Researcher: The target is a Clostridium hydrolase: MYKLSNLSTNSLKISKDEKLDLEVFLHSKRVASYVKKIAEVMNLSSKQSNNLVLLALNHDIGKARIPSSILNKKGELSCSEFEIVKEHTQFGADILGEYGYCLEICNIVKFHHENFDGSGYYGLEGKSIPMAARILRIADVYEALTSDRCYRKAYTREAALEIMQKEKNIYDPKILELFIKSIYKNYLNLQLCI

The starting binder is a nanobody: QVQLQESGGGLVQSGGSLRLSCAASRNFYGPLEMGWYRQAPGNQRELVASIDVIDEEDYVDSVKGRFTISRDIAENTVYLQMNSLNPEDTAVYYCKGVDVISRFKYKYWGKGTQVTVSS

Modelled complex:
Amino acid sequence: MYKLSNLSTNSLKISKDEKLDLEVFLHSKRVASYVKKIAEVMNLSSKQSNNLVLLALNHDIGKARIPSSILNKKGELSCSEFEIVKEHTQFGADILGEYGYCLEICNIVKFHHENFDGSGYYGLEGKSIPMAARILRIADVYEALTSDRCYRKAYTREAALEIMQKEKNIYDPKILELFIKSIYKNYLNLQLCI
Amino acid sequence: QVQLQESGGGLVQSGGSLRLSCAASRNFYGPLEMGWYRQAPGNQRELVASIDVIDEEDYVDSVKGRFTISRDIAENTVYLQMNSLNPEDTAVYYCKGVDVISRFKYKYWGKGTQVTVSS
């Protein structure tokens, strides 16, 4: 027996059930706001936009299964500890699968650290990376650059976009261009939220 | 997985110049903050120069005006041009890269290259 009625509404519940760190969930909420903006610029349907928001809210759920001694380490990670952290992508896919999400949704979370030039965690490149994962990667990196870290302060919007454009081979170039437009459009034209 | 490899060290006379290179493989997240450190015998490893992802440079006072850090993003390489070398610059020079996207503090170190400045 399947649980279709619970699939789309379980994002916050899954985070609480898995005891996900609040900071990770708050990061995911900020990424969700960015994917919503790019979905608007891309003229995606309401269904597509809602799916991107759902994916963004859950993309890091797998960090709930990383040992807290690693996840909360204040010092430098070792190579072996970093390899453990990379598994949050597979753990996230596993958790969503346990909650009844289809394989397509699970794979987008699995591949959300893939780089367009193939330098990511699994080596997928170009359009072999699911489009939603390519969108999510861009929003995730922008959020990371514009947020404080224990080892550095947040970059400004302008600096973050400049950094990403210097490394533009690791992003889908058409999606990056549209993302930049979505950031400036929102900044300059706040009253056009319909 | 990321490997940093220094080159360009060696023996040089006082007043001479060397150019160190550090090649980095493509990283998981993209941009790295890069730096050069050095360690003389009996001392702790110390920062010499760094260059961040917006190309802002920082130098320890003892090398200002003599050393220049630069990088080539297309080649994944960072350089340290060392001019007006003196015997106090003798050390093993290490390259360091820091991923600026990761939530975690994760750094890459090279294996070092020896610089020896004779009097």

With both chains numbered sequentially, where does it sit?

Modeller: The binder's CDR3 runs along target residues R149, Y151 and R152 and reaches a hydrophobic patch around L77 and F82. CDR1 lies near the target's Y121 and E167, and CDR2 meets the helix carrying I163 and K166. Every structure and binding effect here is computed, not measured.

Researcher: The first step is S102->F with Y106->R in CDR3. S102 makes backbone hydrogen bonds to target R149 and Y151, and Y106 rests on L77, C79 and F82. Tighter, looser or the same?

Modeller: Far looser, in the prediction. No reliable binding pose emerges. Arginine probably suits the hydrophobic patch poorly, but either mutation could be responsible.

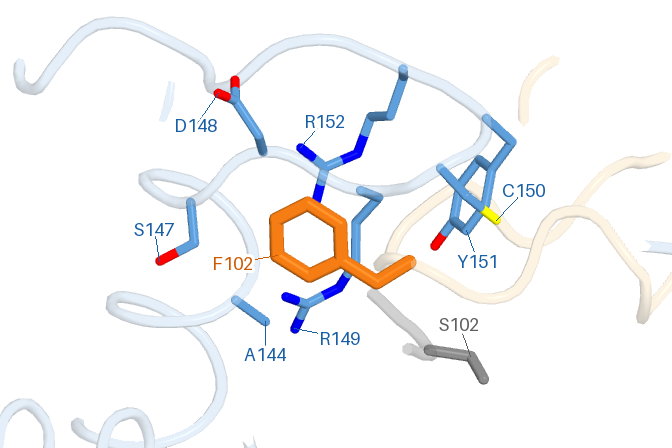
S102->F overlaid on the earlier pose near target R149, Y151 and R152, with the old side chain gray, the new one orange and target residues blue. These views use one predicted model apiece and draw its polar contacts as dashes; the description keeps to bonds found in a majority of the models.

Researcher: Next come R103->H and K105->T. R103 only grazes the target around E23 and R149, while K105 lies against E76 and Y151 and pairs backbones with L77. Gain, loss or neutral?

Modeller: A predicted loss, with the binder's placement uncertain. Threonine may be too short to cover the target's Y151, though the histidine could also matter.

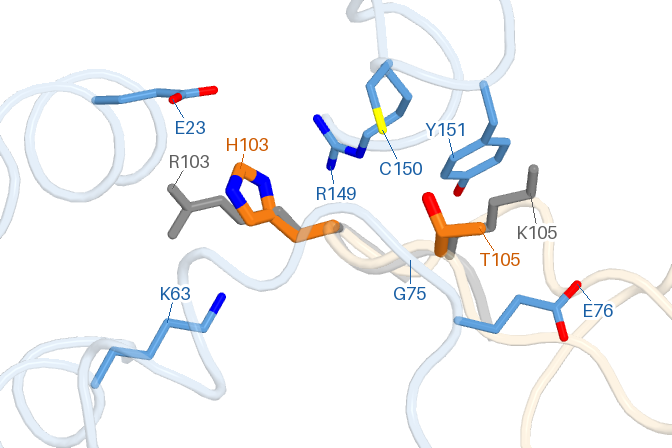
R103->H and K105->T with target E23, E76, R149 and Y151.

Researcher: Is binding preserved with P31->K and K107->I? P31 in CDR1 touches target I163 and E167, and K107 in CDR3 forms a salt bridge with E76.

Modeller: No, it is predicted to weaken. K31 gains a backbone hydrogen bond to E167 but leaves I163, and I107 touches E76 without the salt bridge. The binder's Y29 also comes off F82 and Y121. These losses plausibly outweigh the gains.

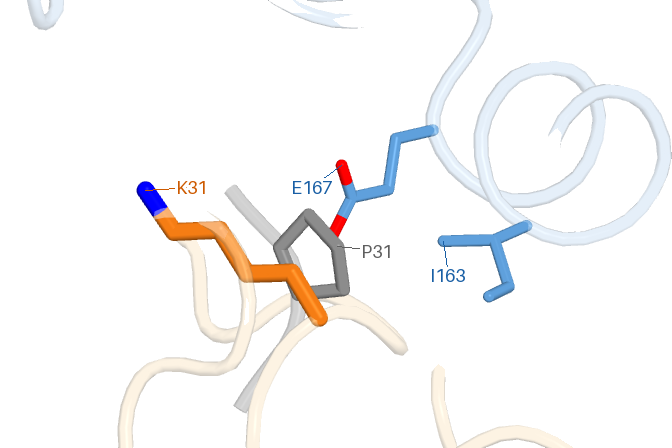
P31->K with target I163 and E167.

Researcher: Imagine changing only I54->L, where CDR2 leans on target I163. How does affinity compare?

Modeller: Predicted affinity is higher, making this the best design so far. L54 touches E162 as well as I163, and the binder's I101 picks up A144. Leucine branches farther from the backbone, which may help it reach along the helix.

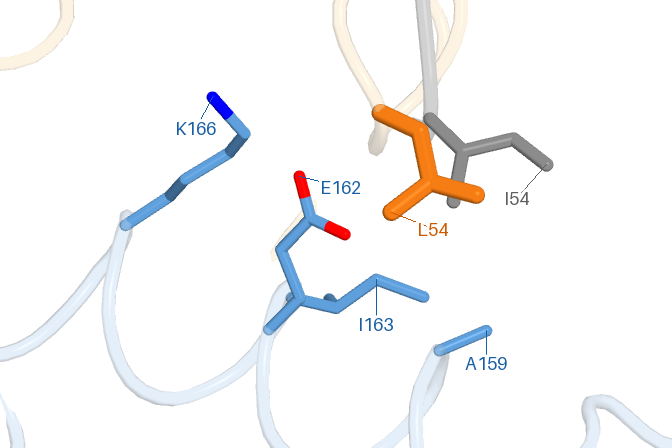
I54->L with target A159, E162, I163 and K166.

Researcher: Now K105->Y, beside target E76 and Y151, with Y106->M, on the hydrophobic patch. Does that bind more tightly or more loosely?

Modeller: More tightly, as modelled, so both carry forward. Y105 keeps the lysine's contacts, including the backbone pairing, and M106 holds L77 and F82 while giving up C79. A ring may cover Y151 better, and flexible methionine may fit the patch well, but their contributions can't be separated.

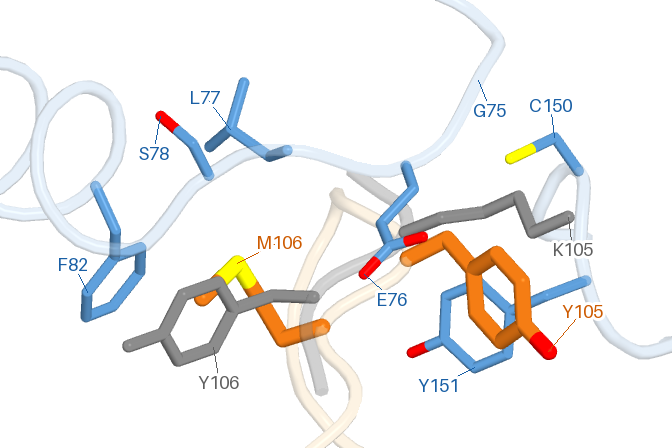
K105->Y and Y106->M with target E76, L77, F82 and Y151.

Researcher: V100 in CDR3 hydrogen-bonds through its backbone to target Y151 and R152. Would V100->E strengthen or weaken the nanobody's hold?

Modeller: It is predicted to weaken it greatly, and no dependable pose remains. The target's R152 looks like a natural partner, but the new charge lands next to the binder's own D99, and adjacent acids may unsettle the loop.

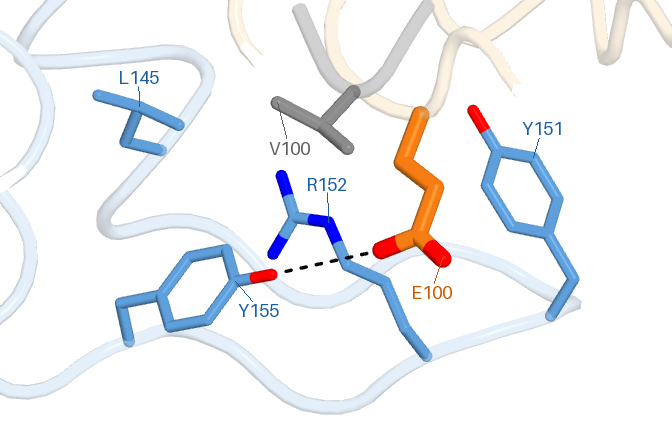
V100->E with target L145, Y151, R152 and Y155.

Researcher: What is the verdict on Y29->S with V100->Q? V100 has those backbone bonds, and Y29 now touches target F82, G120 and Y121 and hydrogen-bonds to K86, N115 and R137.

Modeller: Predicted binding is about the same, so neither is kept. S29 hardly reaches the target, while Q100 retains the backbone bonds and adds a hydrogen bond to Y155. Either the effects offset each other or Y29 matters less than its contacts suggest.

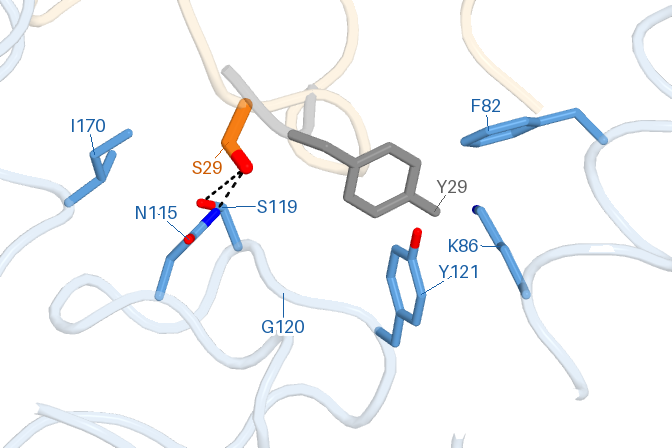
Y29->S with target F82, K86, N115 and Y121.

Researcher: R103 just brushes target E23, K63, R149 and Y151. How would you label R103->F?

Modeller: A large predicted loss. F103 settles against R149, which does little to explain the drop. Perhaps a hydrophobic ring is unwelcome among so many charged groups.

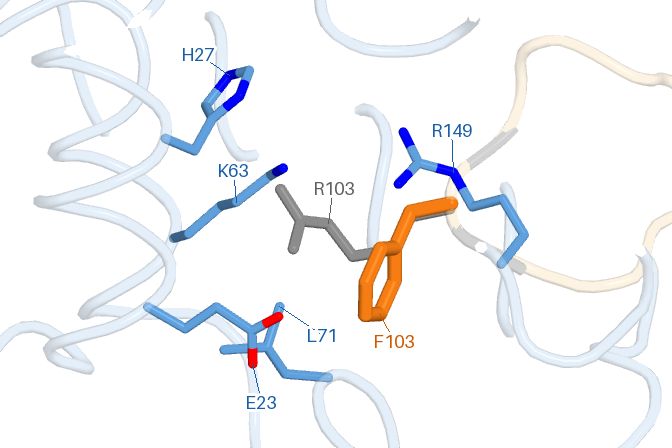
R103->F with target E23, K63 and R149.

Researcher: F28 in CDR1 has a backbone hydrogen bond to target S119. Does binding survive F28->N?

Modeller: Yes, it is predicted to be essentially unchanged, and the best design so far stands. The backbone bond moves to N115, and neighbouring Y29 sheds some contacts. A residue that binds through its backbone probably has little need for the ring.

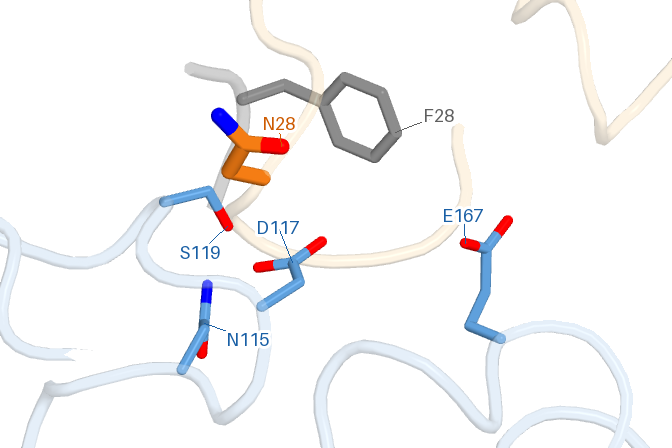
F28->N with target N115, D117 and S119.

Researcher: Suppose we make P31->S and Y105->R. P31 sits on target I163 and E167, and Y105 lies on E76 and Y151, its backbone paired with L77. Where does affinity go?

Modeller: Computed affinity falls. S31 bonds to E167 through its backbone but loses I163, and R105 loses the pairing with L77. Both replacements of P31 also see Y29 leave F82, so proline may help shape CDR1, though neither comes alone.

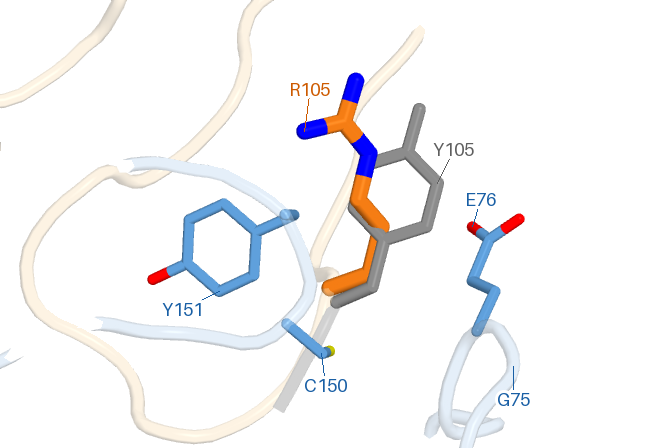
Y105->R with target G75, E76 and Y151.

Researcher: Take V100->Q with S102->Y, where the old backbones bond to the target's R149 to R152 loop. Tighter or looser?

Modeller: Looser, in the model. Q100 trades its backbone bonds for side-chain bonds to R152 and Y155. Y102 reaches H113 and A144 and hydrogen-bonds to R137 and D140, while CDR1 loses contacts. A ring can fit here, then, but perhaps by displacing the binder elsewhere.

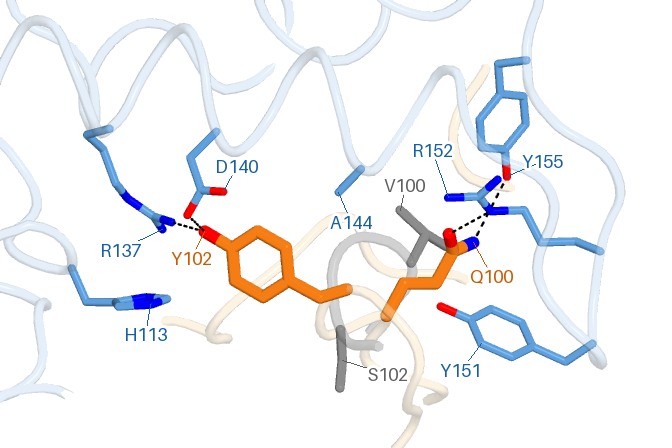
S102->Y and V100->Q with target R137, D140, R152 and Y155.

Researcher: In CDR2, V53 touches target Y155 and I163, and D58 has no lasting contact. Would V53->P with D58->E help or hurt?

Modeller: It is predicted to help, and becomes the best design so far. P53 keeps I163, the binder's L54 takes over Y155, and E58 still makes no stable contact. Proline may stiffen the loop favorably, though its effect isn't isolated.

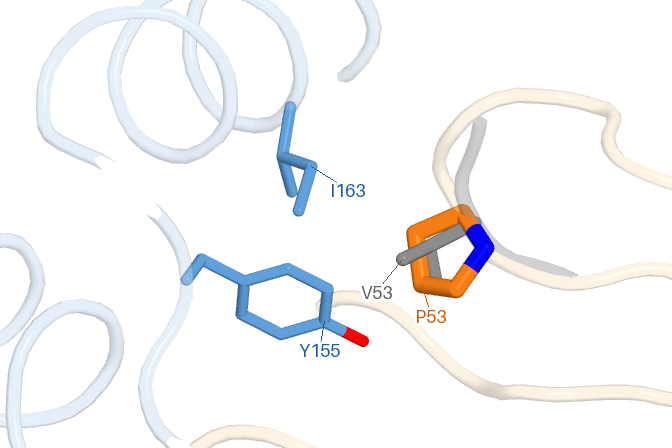
V53->P with target Y155 and I163.

Researcher: And your verdict on D99->Q with V100->E? Both old residues make backbone bonds to target Y151, and V100 also to R152.

Modeller: Much tighter, by prediction, and both are kept. E100 forms a salt bridge with R152 and both packs against and hydrogen-bonds to Y151. Q99 has no persistent contact, and the binder's L32 moves onto Y151. Since V100->E alone fares so badly, removing the neighbouring acid probably lets the glutamate work, although CDR2 has also changed in between.

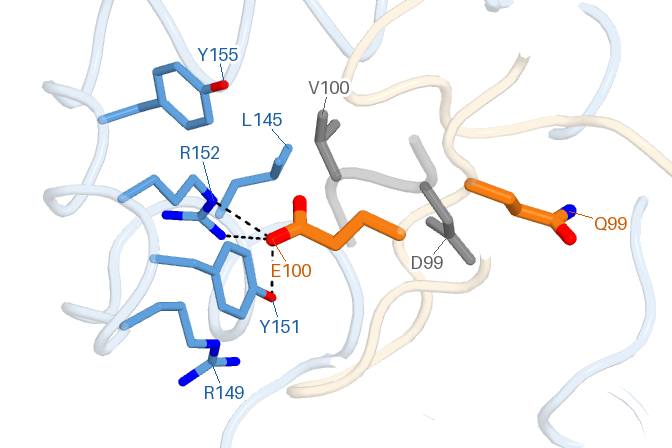
V100->E and D99->Q with target R149, Y151, R152 and Y155.

Researcher: Then L32->E with L54->I. L32 in CDR1 rests on target Y151, and L54 now spans Y155, A159, E162 and I163. Is that a gain or a loss?

Modeller: A heavy loss in predicted binding. E32 gains a salt bridge with R152 and a hydrogen bond to Y155 but leaves Y151, and may compete with the binder's E100. I54 loses A159 and E162, consistent with the earlier preference for leucine.

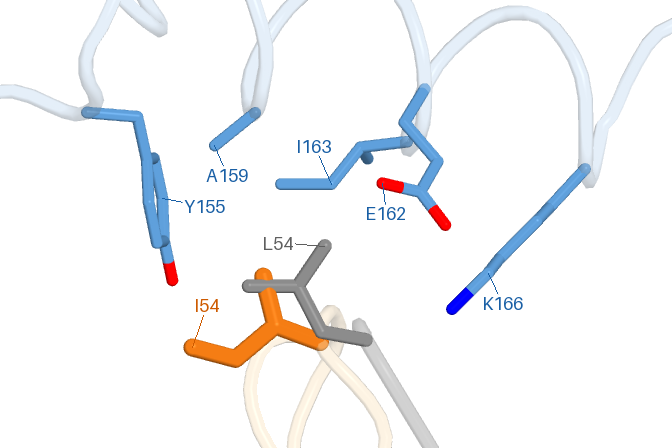
L54->I with target Y155, A159, E162 and I163.

Researcher: Is binding preserved with I101->V and R103->E? I101 now touches target F82, and R103 lies on R149 with a salt bridge to E23.

Modeller: Yes, predicted binding is about equal, so neither is adopted. V101 still touches F82, and E103 stays on R149 while pairing with K63 instead. The target offers both charges here, which probably explains the tolerance.

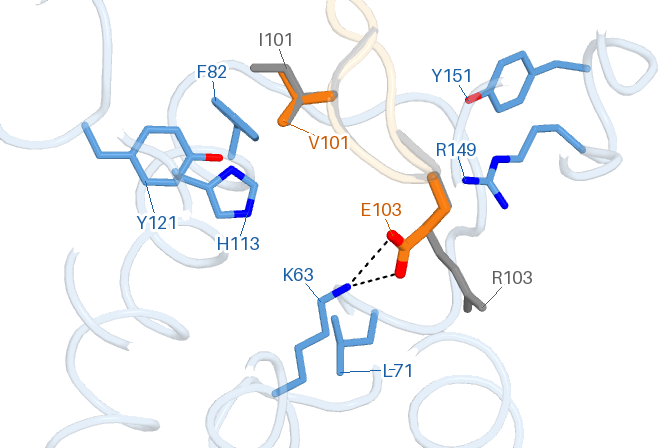
R103->E and I101->V with target K63, F82 and R149.

Researcher: Which design is best overall?

Modeller: The one carrying V53->P, I54->L, D58->E, D99->Q, V100->E, K105->Y and Y106->M. It is predicted to bind far better than the start, with a confidently modelled interface: QVQLQESGGGLVQSGGSLRLSCAASRNFYGPLEMGWYRQAPGNQRELVASIDPLDEEEYVDSVKGRFTISRDIAENTVYLQMNSLNPEDTAVYYCKGVQEISRFYMKYWGKGTQVTVSS

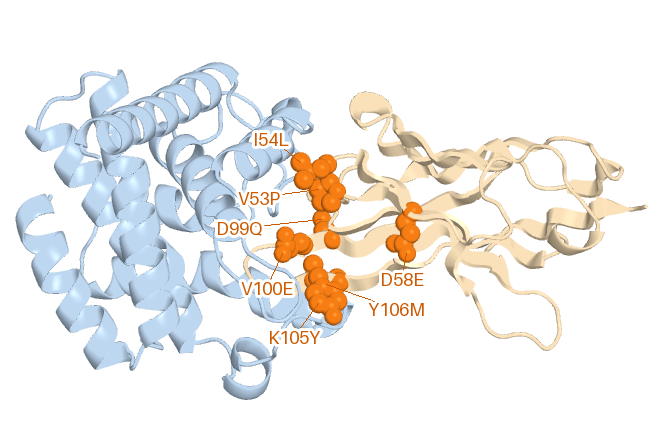
The final complex, with the target pale blue, the binder pale orange and side chains that differ from the start as orange spheres.

Researcher: What does this target want from a binder?

Modeller: The predictions favor a CDR3 with hydrophobic F104 and M106 on the target's patch around L77, and Y105 covering Y151 while pairing backbones with L77. They favor glutamate at 100 facing target R152, with a neutral residue at 99, and either charge at 103. In CDR2, they favor leucine at 54 along the target's I163 helix, probably helped by proline at 53. The binder's D55 and K107 retain salt bridges to target K166 and E76, while position 28 appears forgiving.

They disfavor adjacent acids at 99 and 100, and phenylalanine at 103. Less certainly, since these mutations come in pairs, avoid rings at 102, arginine at 105 or 106, an acid at 32, and replacing P31.